Side-chain replacements in a nanobody directed at a bacterial thioredoxin domain-containing protein

The target is a bacterial thioredoxin domain-containing protein, of which the sequence here may be a single domain. The site comprises its N-terminal segment, a nearby helical stretch and a strand with its preceding loop. The binder is a 118-residue nanobody (VHH), numbered sequentially like the target, without an antibody numbering scheme.

Target sequence: MNRPFAAVEPLRSQIDALPGPALIEFGAPWCGYCLAAQPLLEAALAAYPNLPHVKIEDGPGRRLGRSFQVKLWPTLIFIAQGQELARLVRPTTVDEIVQALRRFPGQV

Starting binder sequence: QVQLVESGGGLVQPGGSLRLSCVDSRSISNIYEMNWYRQAPGKERELVAALIHGLLPAYADSVKGRFTISRDNAKNTVYLQMRDLKPEDTAVYYCNLIYNDSRGEGPWGQGTQVTVSS

Co-folded model of the target and the binder:
């Protein structure tokens, strides 16, 4: 499901305080690479229905993207308990996303 | 016909508080994003608060520290607690839900008027 990127953003400290794993996607609705990544994400995340997939709009002056040093869209941050376990920039295959998801502790 | 219903608005003095409520007759347990917007006369509708995945509150800079978004799934209700209200907060406030399933984006209600003046 292609959900919108959130126009307001949480604080970095709120992301770091999440109790479990999350996938944070930075991008923009007009971004062609972001659009191309959505079917790959949908396929990879089918096995992870309970994983929060948080889509945050990024751009000039957006603090959260800067705190993660996002430079290109989409950037996928795989984070658990305040620790970034992996990141992908402009993924082109489902397998890239699947391998990143496997880095979450306690999931096989 | 099911509709989203906002309530809790009113006339309040500067510095006052109001709690807005948003009730959807459908379950809110599978929500991707719960949103509060506002629209003043002659202005574009603006997003002021969001609760992303029911986990991450986010706010526009103009309301940060004064507004709090929350939910009560048992009552199918989303709240916006507004404190330290200012004349520039005067607007019609709307709730909007984006579901994390085939329901997609929920309907818009009629909104609830908030007026902040002496």
């Amino acid at each position: 499901m292609n959900r919108p990127f959130a126009a307001v953003e949480p604080l970095r400290s709120q992301i770091d305080a999440l109790p479990g794993p999350a996938l944070i996607e930075f991008g923009a609705p007009w971004c062609g690479y972001c659009l191309a990544a959505q079917p790959l994400l949908e396929a990879a995340l089918a096995a992870y229905p309970n994983l929060p997939h948080v889509k945050i709009e990024d751009g000039p002056g957006r603090r959260l993207g800067r705190s993660f040093q996002v430079k290109l869209w989409p950037t996928l941050i795989f984070i658990a308990q305040g620790q970034e376990l992996a990141r992908l920039v402009r993924p082109t295959t489902v397998d890239e996303i699947v391998q990143a998801l496997r880095r979450f502790p306690g999931q096989v | 016909q099911v509709q989203l219903v906002e309530s809790g608005g009113g006339l309040v003095q500067p510095g006052g508080s109001l709690r807005l409520s948003c009730v959807d007759s459908r379950s809110i347990s599978n929500i991707y994003e719960m949103n509060w917007y506002r629209q003043a006369p002659g202005k574009e509708r603006e997003l002021v608060a969001a609760l992303i995945h029911g986990l991450l509150p986010a706010y526009a800079d103009s309301v940060k520290g004064r507004f709090t978004i929350s939910r009560d799934n048992a009552k199918n209700t989303v709240y916006l607690q507004m404190r330290d209200l200012k004349p520039e907060d005067t607007a019609v406030y709307y709730c909007n839900l984006i579901y994390n399933d085939s329901r997609g984006e929920g309907p818009w209600g009629q909104g609830t008027q908030v007026t902040v003046s002496s």

All structures and binding effects are model predictions, and experiments might show otherwise.

At the start, binder CDR2 supplies most of the nonpolar contact. Its Leu56 rests on target Pro10, Gln14, Ile15, Leu18 and Val54, and its Ala58 on target Val8, Glu9 and Pro10. Binder His53 and Tyr32 hydrogen-bond to the backbone of the target strand, while CDR3 lies near the target's N-terminus. All replacements below are in the binder.

1. Replacing Leu55 with Gly, Tyr59 with Trp, Tyr99 with Leu and Ser102 with Leu is a large predicted loss for binding. No reliable complex emerges, so the new contacts are unknown. Only Leu55 has substantial contacts beforehand, with target Leu18 and Pro52, making the removal of its side chain a plausible cause. The starting design is kept.

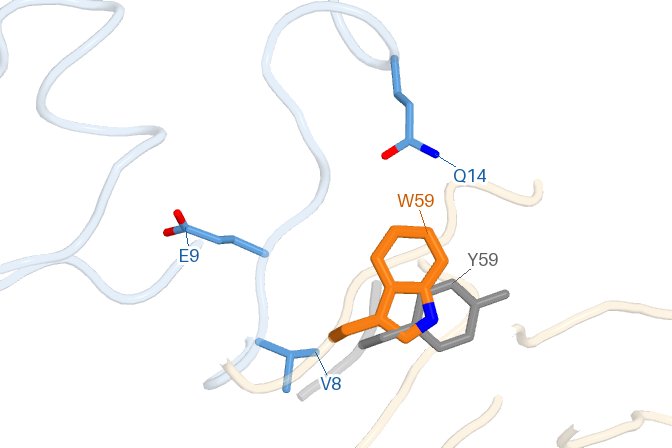
Tyr59 to Trp near target Val8, Glu9 and Gln14, with the old side chain gray, the new one orange and target residues blue. These views use one predicted model apiece and draw its polar contacts as dashes; only those that persist from model to model count as bonds in the text.

2. The predicted effect of Glu33 to Asp and Ala58 to Lys is strongly detrimental, and the binder cannot be placed with confidence. Glu33 only grazes target Ala6, whereas the methyl of Ala58 sits against target Val8, Glu9 and Pro10. A long, charged lysine may not fit there. Both replacements are dropped.

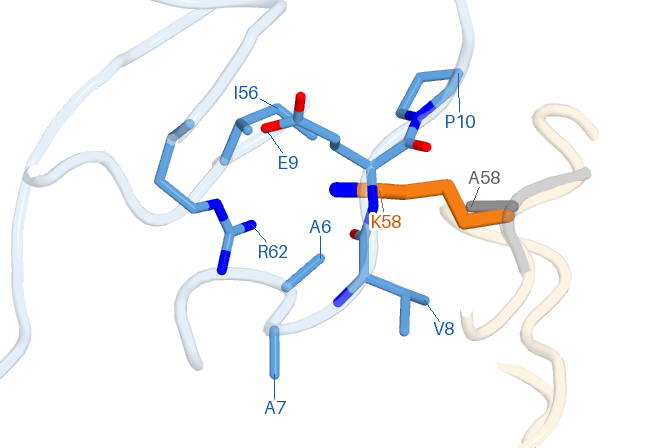
Ala58 to Lys, superimposed on the earlier complex, near target Val8, Glu9 and Pro10.

3. Per the model, binding after Pro57 to Ser and Asp101 to Trp moves neither up nor down. Ser57 adds hydrogen bonds to target Gln14, and Trp101 finds no lasting partner. At target Arg3, binder Ile98 gains packing while binder Asn100 loses a hydrogen bond, so the changes may cancel. The starting design stays.

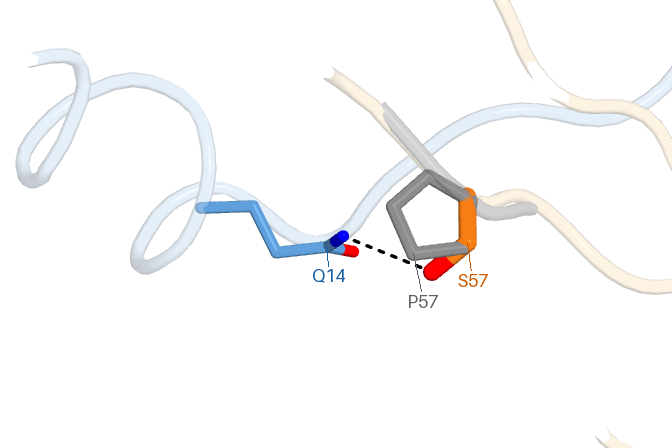
Pro57 to Ser beside target Gln14.

4. The short version for Leu56 to Ile and Ala58 to Gly: binding is predicted to be much worse. Ile56 keeps most of leucine's partners but loses target Gln14, and Gly58 leaves target Pro10 and only brushes Val8 and Glu9. Binder Ile52 and His53 gain some packing, which apparently does not make up for the looser fit. Neither replacement is kept.

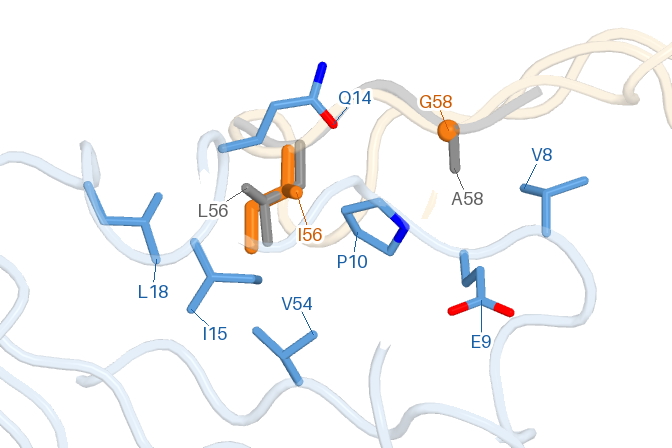
Leu56 to Ile and Ala58 to Gly among target Val8, Glu9, Pro10, Gln14, Ile15 and Leu18.

5. Ala58 to Ile and Tyr99 to Arg give a binder expected to be far poorer than the best design so far. No dependable pose results. Tyr99 has only a glancing contact with target Met1, so suspicion falls on position 58, where charged, smaller and now branched nonpolar residues all accompany losses. The pair is discarded.

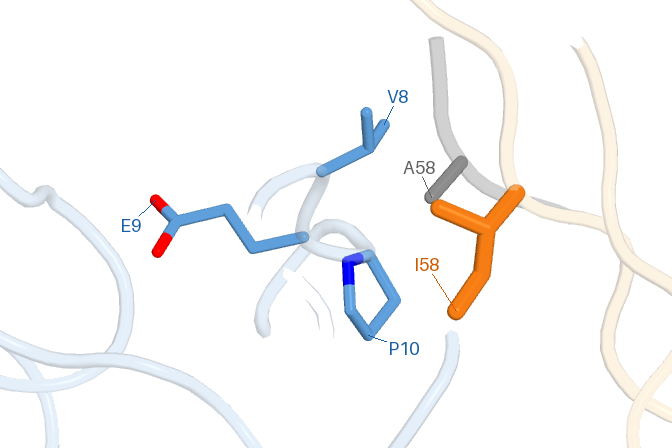
Ala58 to Ile beside target Val8, Glu9 and Pro10.

6. Together, Ala50 to Gly, Ile52 to Val, Leu56 to Tyr and Ser102 to Thr are a large predicted loss for binding. The complex is too uncertain to interpret. The set trims side chains facing target Val8 and Val54 and puts a polar aromatic ring in leucine's largely nonpolar seat, and either change could disturb the fit. None is retained.

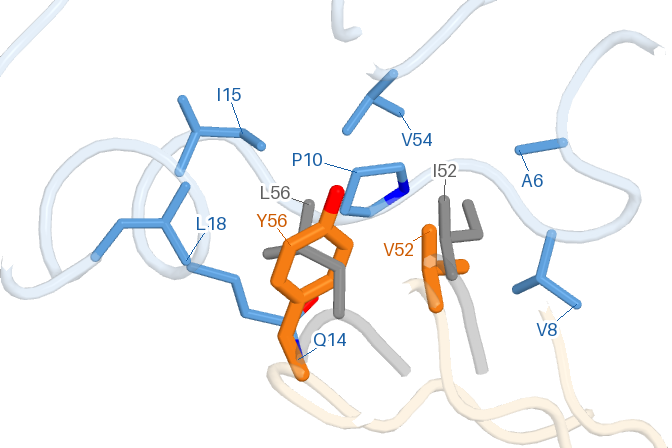
Leu56 to Tyr and Ile52 to Val near target Pro10, Ile15, Leu18 and Val54.

7. The modelled effect of Tyr32 to Lys, Tyr59 to Trp, Ile98 to Met and Tyr99 to Ala is strongly detrimental. Lys32 loses tyrosine's packing on target Arg3 and its hydrogen bond to the target Lys55 backbone, and it may be repelled by the arginine. Met98 preserves contact with target Pro4, positions 59 and 99 remain marginal, and binder Leu55 leaves target Leu18. The starting design stands.

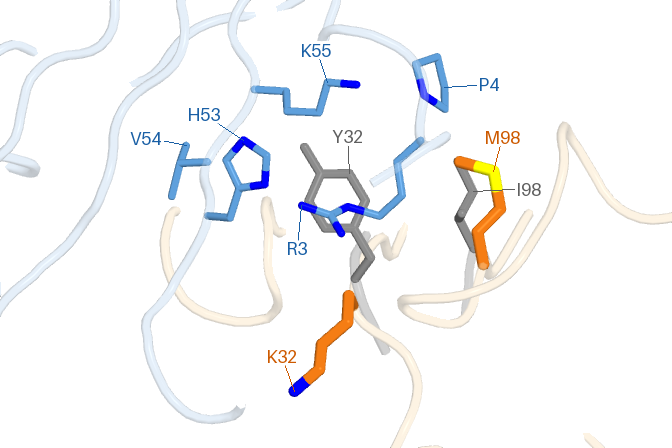
Tyr32 to Lys and Ile98 to Met near target Arg3, Pro4 and Lys55.

8. Per the model, binding after Tyr32 to Val, Leu55 to Ile, Leu56 to Trp and Asp101 to Pro moves sharply downward. No credible arrangement is found. Tyr32 and both leucines are established contact residues, so the target's strand, Arg3 and Leu18 all face altered partners at once, and the cause cannot be narrowed down. The set is dropped.

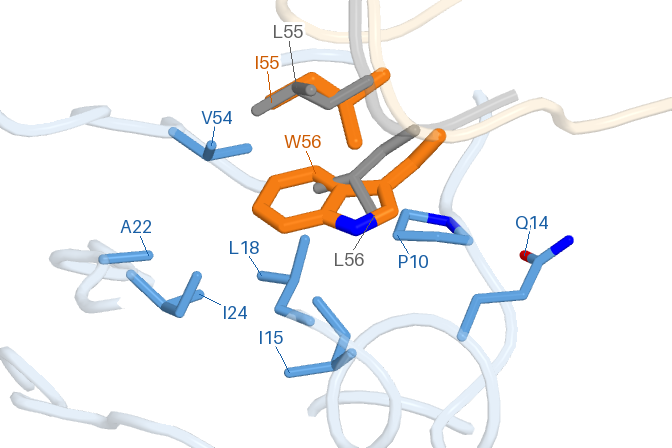
Leu56 to Trp and Leu55 to Ile near target Gln14, Ile15, Leu18 and Val54.

9. The short version for Ala50 to Val and Ile52 to Trp: better predicted binding. Val50 packs on target Val8, which alanine hardly reaches. Whereas Ile52 meets only target Val54, Trp52 also covers Ala6, Pro10 and Ile56, suggesting that the pair fills unused nonpolar space. Binder Glu33 gains a salt bridge to target Arg3, and the binder Pro57 backbone bonds to target Gln14. Binder Ile98 moves from target Pro4 to Arg3, while the contacts of binder Leu55 with target Leu18 and binder Asn100 with target Arg3 lapse. This becomes the best design so far.

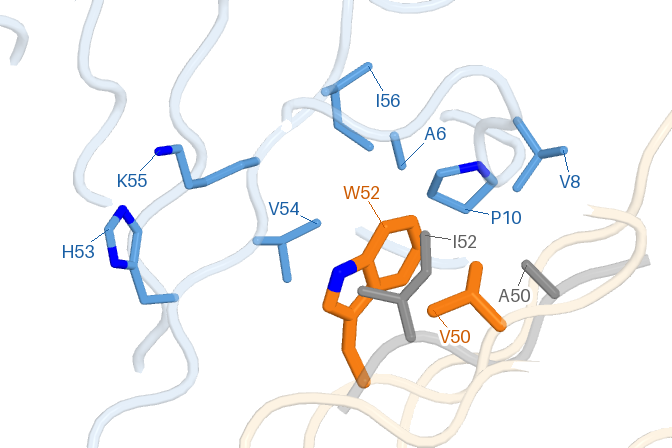
Ile52 to Trp and Ala50 to Val among target Ala6, Val8, Pro10, Val54 and Ile56.

10. Pro57 to Ser and Ile98 to Val give a binder predicted to be on par with the best design so far. Ser57 keeps the hydrogen bond to target Gln14, which uses the binder's backbone, and Val98 still lies against target Arg3. Binder Val50 loses its packing on target Val8 without evident net cost. Design 9 is kept.

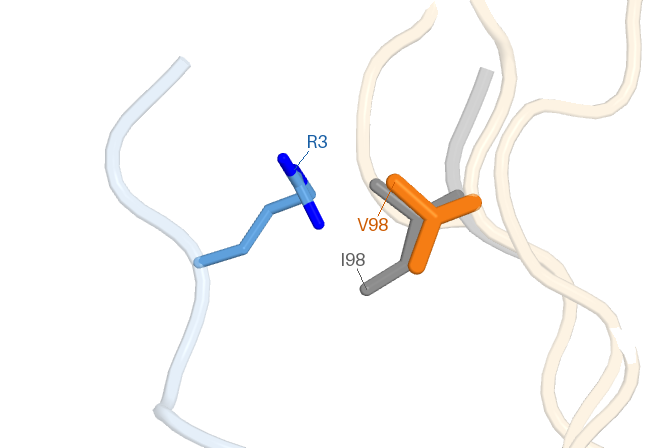
Ile98 to Val beside target Arg3.

11. The combination of Val50 to Ala, Ala58 to Arg, Ser102 to Leu and Glu105 to Asp is a large computed loss for binding. The binder has no well-defined placement. Positions 102 and 105 contribute little contact beforehand, so the likelier causes are the shorter side chain at target Val8 and another departure from Ala58. Design 9 remains the reference.

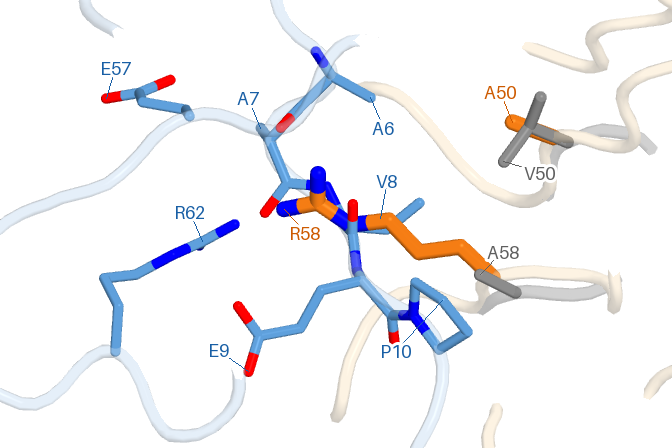
Ala58 to Arg and Val50 to Ala, superimposed on the earlier complex, near target Val8, Glu9 and Pro10.

12. The predicted effect of Gly104 to Gln and Glu105 to Asp is detrimental. Old and new residues alike touch the target only lightly, but the binder shifts. Its Leu56 leaves target Pro10 and Ile15, and its His53 loses the bond to the target His53 backbone. New bonds from binder Tyr32 to the target Leu51 and His53 backbones apparently do not compensate, nor does restored packing on target Leu18. Both replacements are dropped.

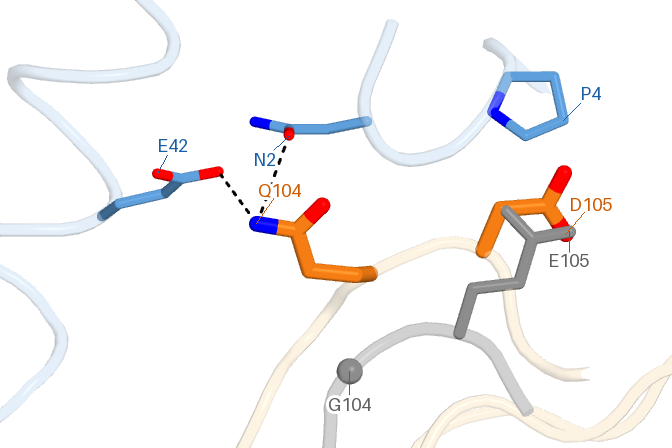
Gly104 to Gln and Glu105 to Asp, with the earlier binder superimposed, near target Asn2, Pro4 and Glu42.

13. Per the model, binding after Val50 to Ala, Trp52 to Phe, Leu56 to Trp and Ile98 to Val moves downward. Phe52 and Val98 keep their predecessors' partners, and Trp56 even adds target Ala22, Pro52 and a bond to the Gln14 backbone. However, Ala50 recedes from target Val8, and binder Pro57 loses its bond to target Gln14. A wider set of contacts need not mean a better fit, and design 9 stays.

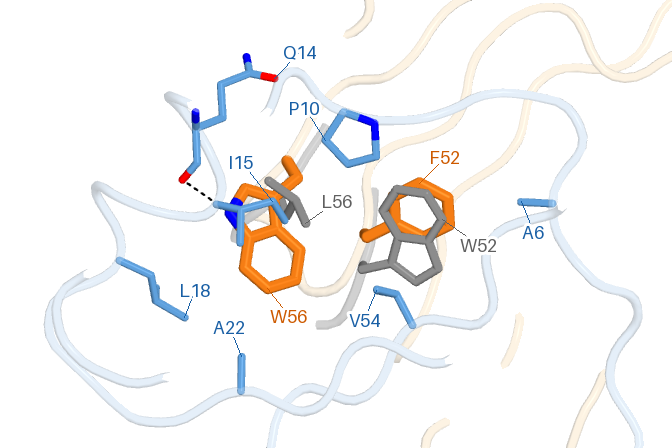
Leu56 to Trp and Trp52 to Phe among target Ala6, Pro10, Gln14, Ile15, Leu18 and Val54.

14. The short version for Trp52 to Ile, Leu56 to Ser, Ala58 to Leu and Ile98 to Leu: much worse predicted binding. The binder adopts a different pose. Ile52 no longer reaches target Ala6 or Ile56, and Ser56 trades all of leucine's packing for a backbone bond to target Gln14. Leu58 moves to target Gln14 and Leu98 to target Pro4. The loss of nonpolar contact probably dominates, and the set is discarded.

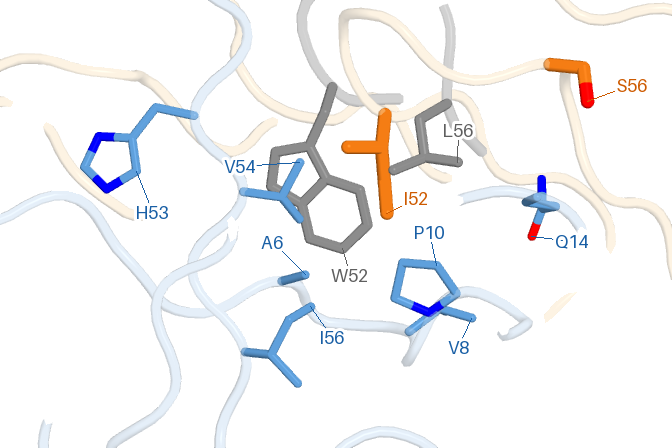
Trp52 to Ile and Leu56 to Ser near target Ala6, Pro10, Gln14, Val54 and Ile56.

15. Tyr32 to His and Ala58 to Lys give a binder expected to be far poorer than the best design so far. No trustworthy complex forms. Tyrosine's packing on target Arg3 may matter, but Lys58 gives the same outcome in design 2 with a different companion, which points toward position 58. Design 9 is retained.

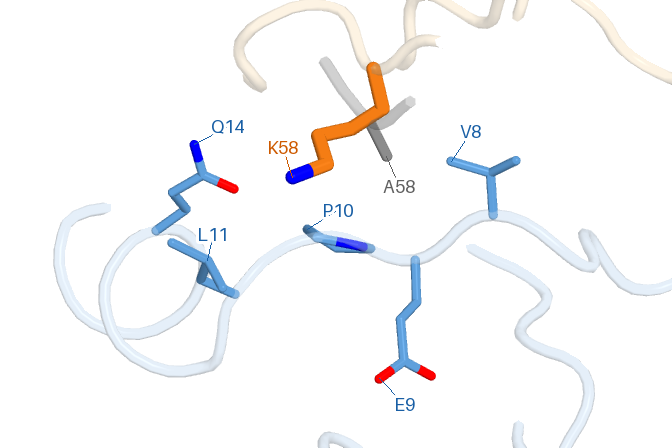
Ala58 to Lys near target Val8, Glu9, Pro10 and Gln14.

16. Replacing Tyr32 with Ile, Pro57 with Thr, Asp101 with Pro and Ser102 with Gly is a predicted gain for binding. Ile32 gives up contact with target Arg3, Thr57 keeps the backbone bond to target Gln14, and Pro101 has no persistent partner. The new contacts come from CDR3. Gly102 and the unchanged Arg103 bond backbone to backbone with target Met1, and Arg103 also bonds to target Arg3 and the Tyr48 backbone. The rigid proline and flexible glycine may reshape the loop, although no replacement is tested alone. All four are carried forward.

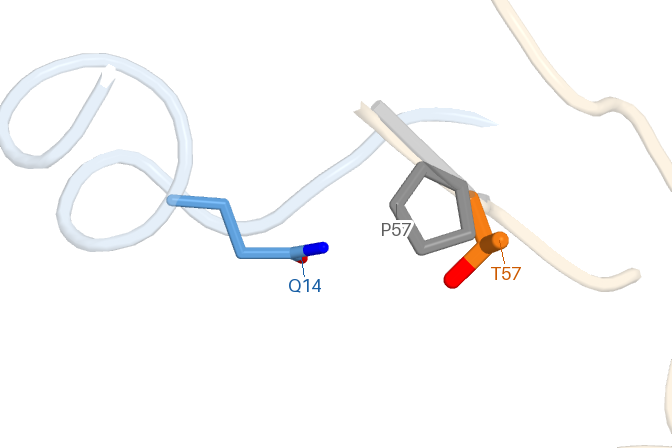
Pro57 to Thr beside target Gln14.

17. The modelled effect of Leu55 to Phe, Ile98 to Ala, Gly102 to Phe and Glu105 to Pro is neutral. Phe55 keeps target Leu18 and exchanges Pro19 for Pro52. Phe102 packs on target Leu41, Glu42, Leu45 and His53, and binder Arg103 forms a salt bridge with target Glu42. In return, CDR3 loses backbone bonds to target Met1, Asn2 and Arg3, and Ala98 and Pro105 make only faint contact. One arrangement seems to substitute for the other, and design 16 stays.

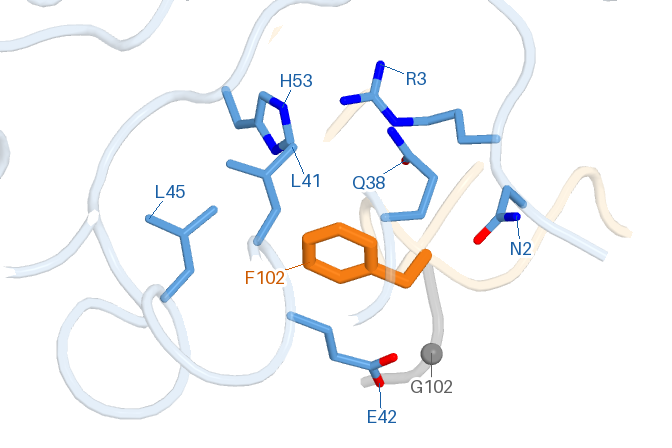
Gly102 to Phe, with the earlier binder superimposed, near target Leu41, Glu42, Leu45 and His53.

18. Per the model, binding after Glu33 to Trp, Val50 to Trp, Leu56 to Phe and Ile98 to Glu moves sharply downward. The binder's position is unresolved. Trp33 cannot form the salt bridge to target Arg3, and new rings facing target Val8, Ile15 and Leu18 may crowd the interface. None of these replacements is kept.

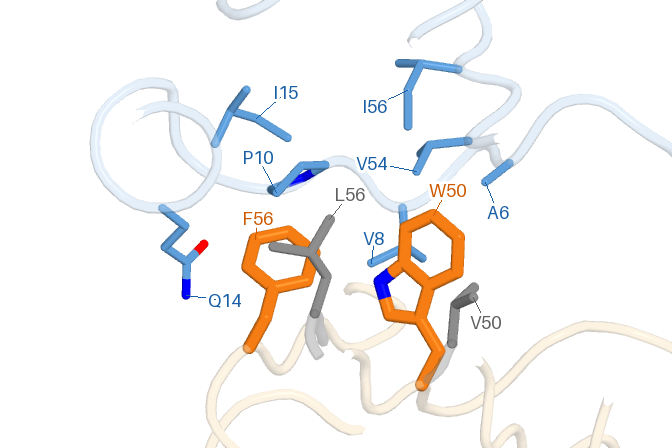
Leu56 to Phe and Val50 to Trp near target Val8, Pro10, Gln14 and Ile15.

19. The short version for Val50 to Ile, His53 to Asp, Tyr59 to Leu and Ile98 to Gln: worse predicted binding. Ile50 and Gln98 maintain contact with target Val8 and Arg3, respectively, and Leu59 remains peripheral. Asp53 loses histidine's packing on target Pro52 and its bond to the target His53 backbone, a plausible cause. Binder Arg103 also loses its backbone bonds to target Met1 and Arg3. Design 16 is kept.

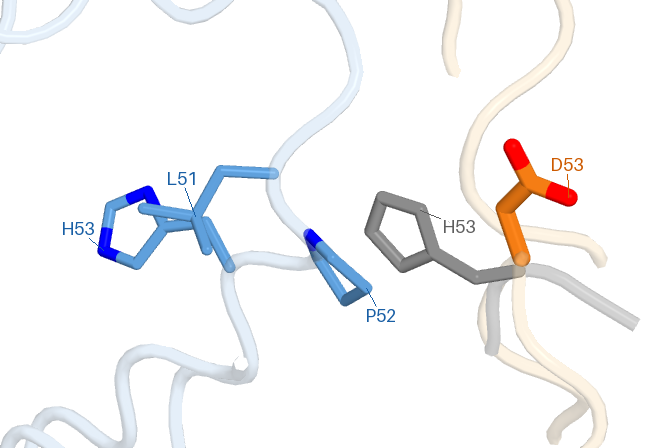
His53 to Asp beside target Leu51, Pro52 and His53.

Design 16 is the best overall, with a confidently modelled interface and much better predicted binding than the start. It carries Tyr32 to Ile, Ala50 to Val, Ile52 to Trp, Pro57 to Thr, Asp101 to Pro and Ser102 to Gly.

Final binder sequence: QVQLVESGGGLVQPGGSLRLSCVDSRSISNIIEMNWYRQAPGKERELVAVLWHGLLTAYADSVKGRFTISRDNAKNTVYLQMRDLKPEDTAVYYCNLIYNPGRGEGPWGQGTQVTVSS

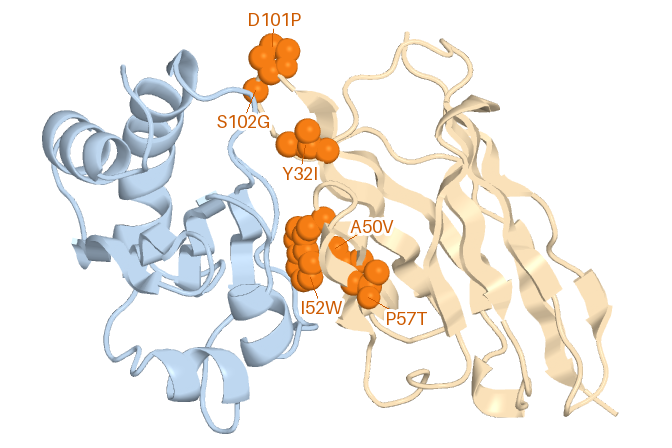
The final complex, with the target pale blue, the binder pale orange and side chains that differ from the start shown as orange spheres.

For this target, the predictions favor a closely fitted, largely nonpolar CDR2. Binder position 52 suits a broad aromatic residue, with Trp covering target Ala6, Pro10, Val54 and Ile56, while Val50 and framework Leu47 meet target Val8. Binder Leu55 and Leu56 cover the surface around target Leu18, Ala58 fits against target Val8 to Pro10, and His53 bonds to the target strand. Position 57 bonds to target Gln14 through its backbone and accepts Pro, Ser or Thr.

Around the target's N-terminus, the predictions favor polar contacts: an acidic binder residue 33 opposite target Arg3, and a CDR3 containing Pro101 and Gly102 whose backbone pairs with target Met1 and Asn2. Binder Arg103 also bonds to the backbone of target Tyr48, Pro49 and Leu51. Binder position 98 appears to tolerate smaller nonpolar residues.

The changes to avoid are chiefly those at binder Leu56 and Ala58, where every alternative tried, whether larger, smaller or similar in size, accompanies worse predicted binding. Asp53 and Lys32 also look unfavorable. These preferences remain inferences, since each replacement is made together with others.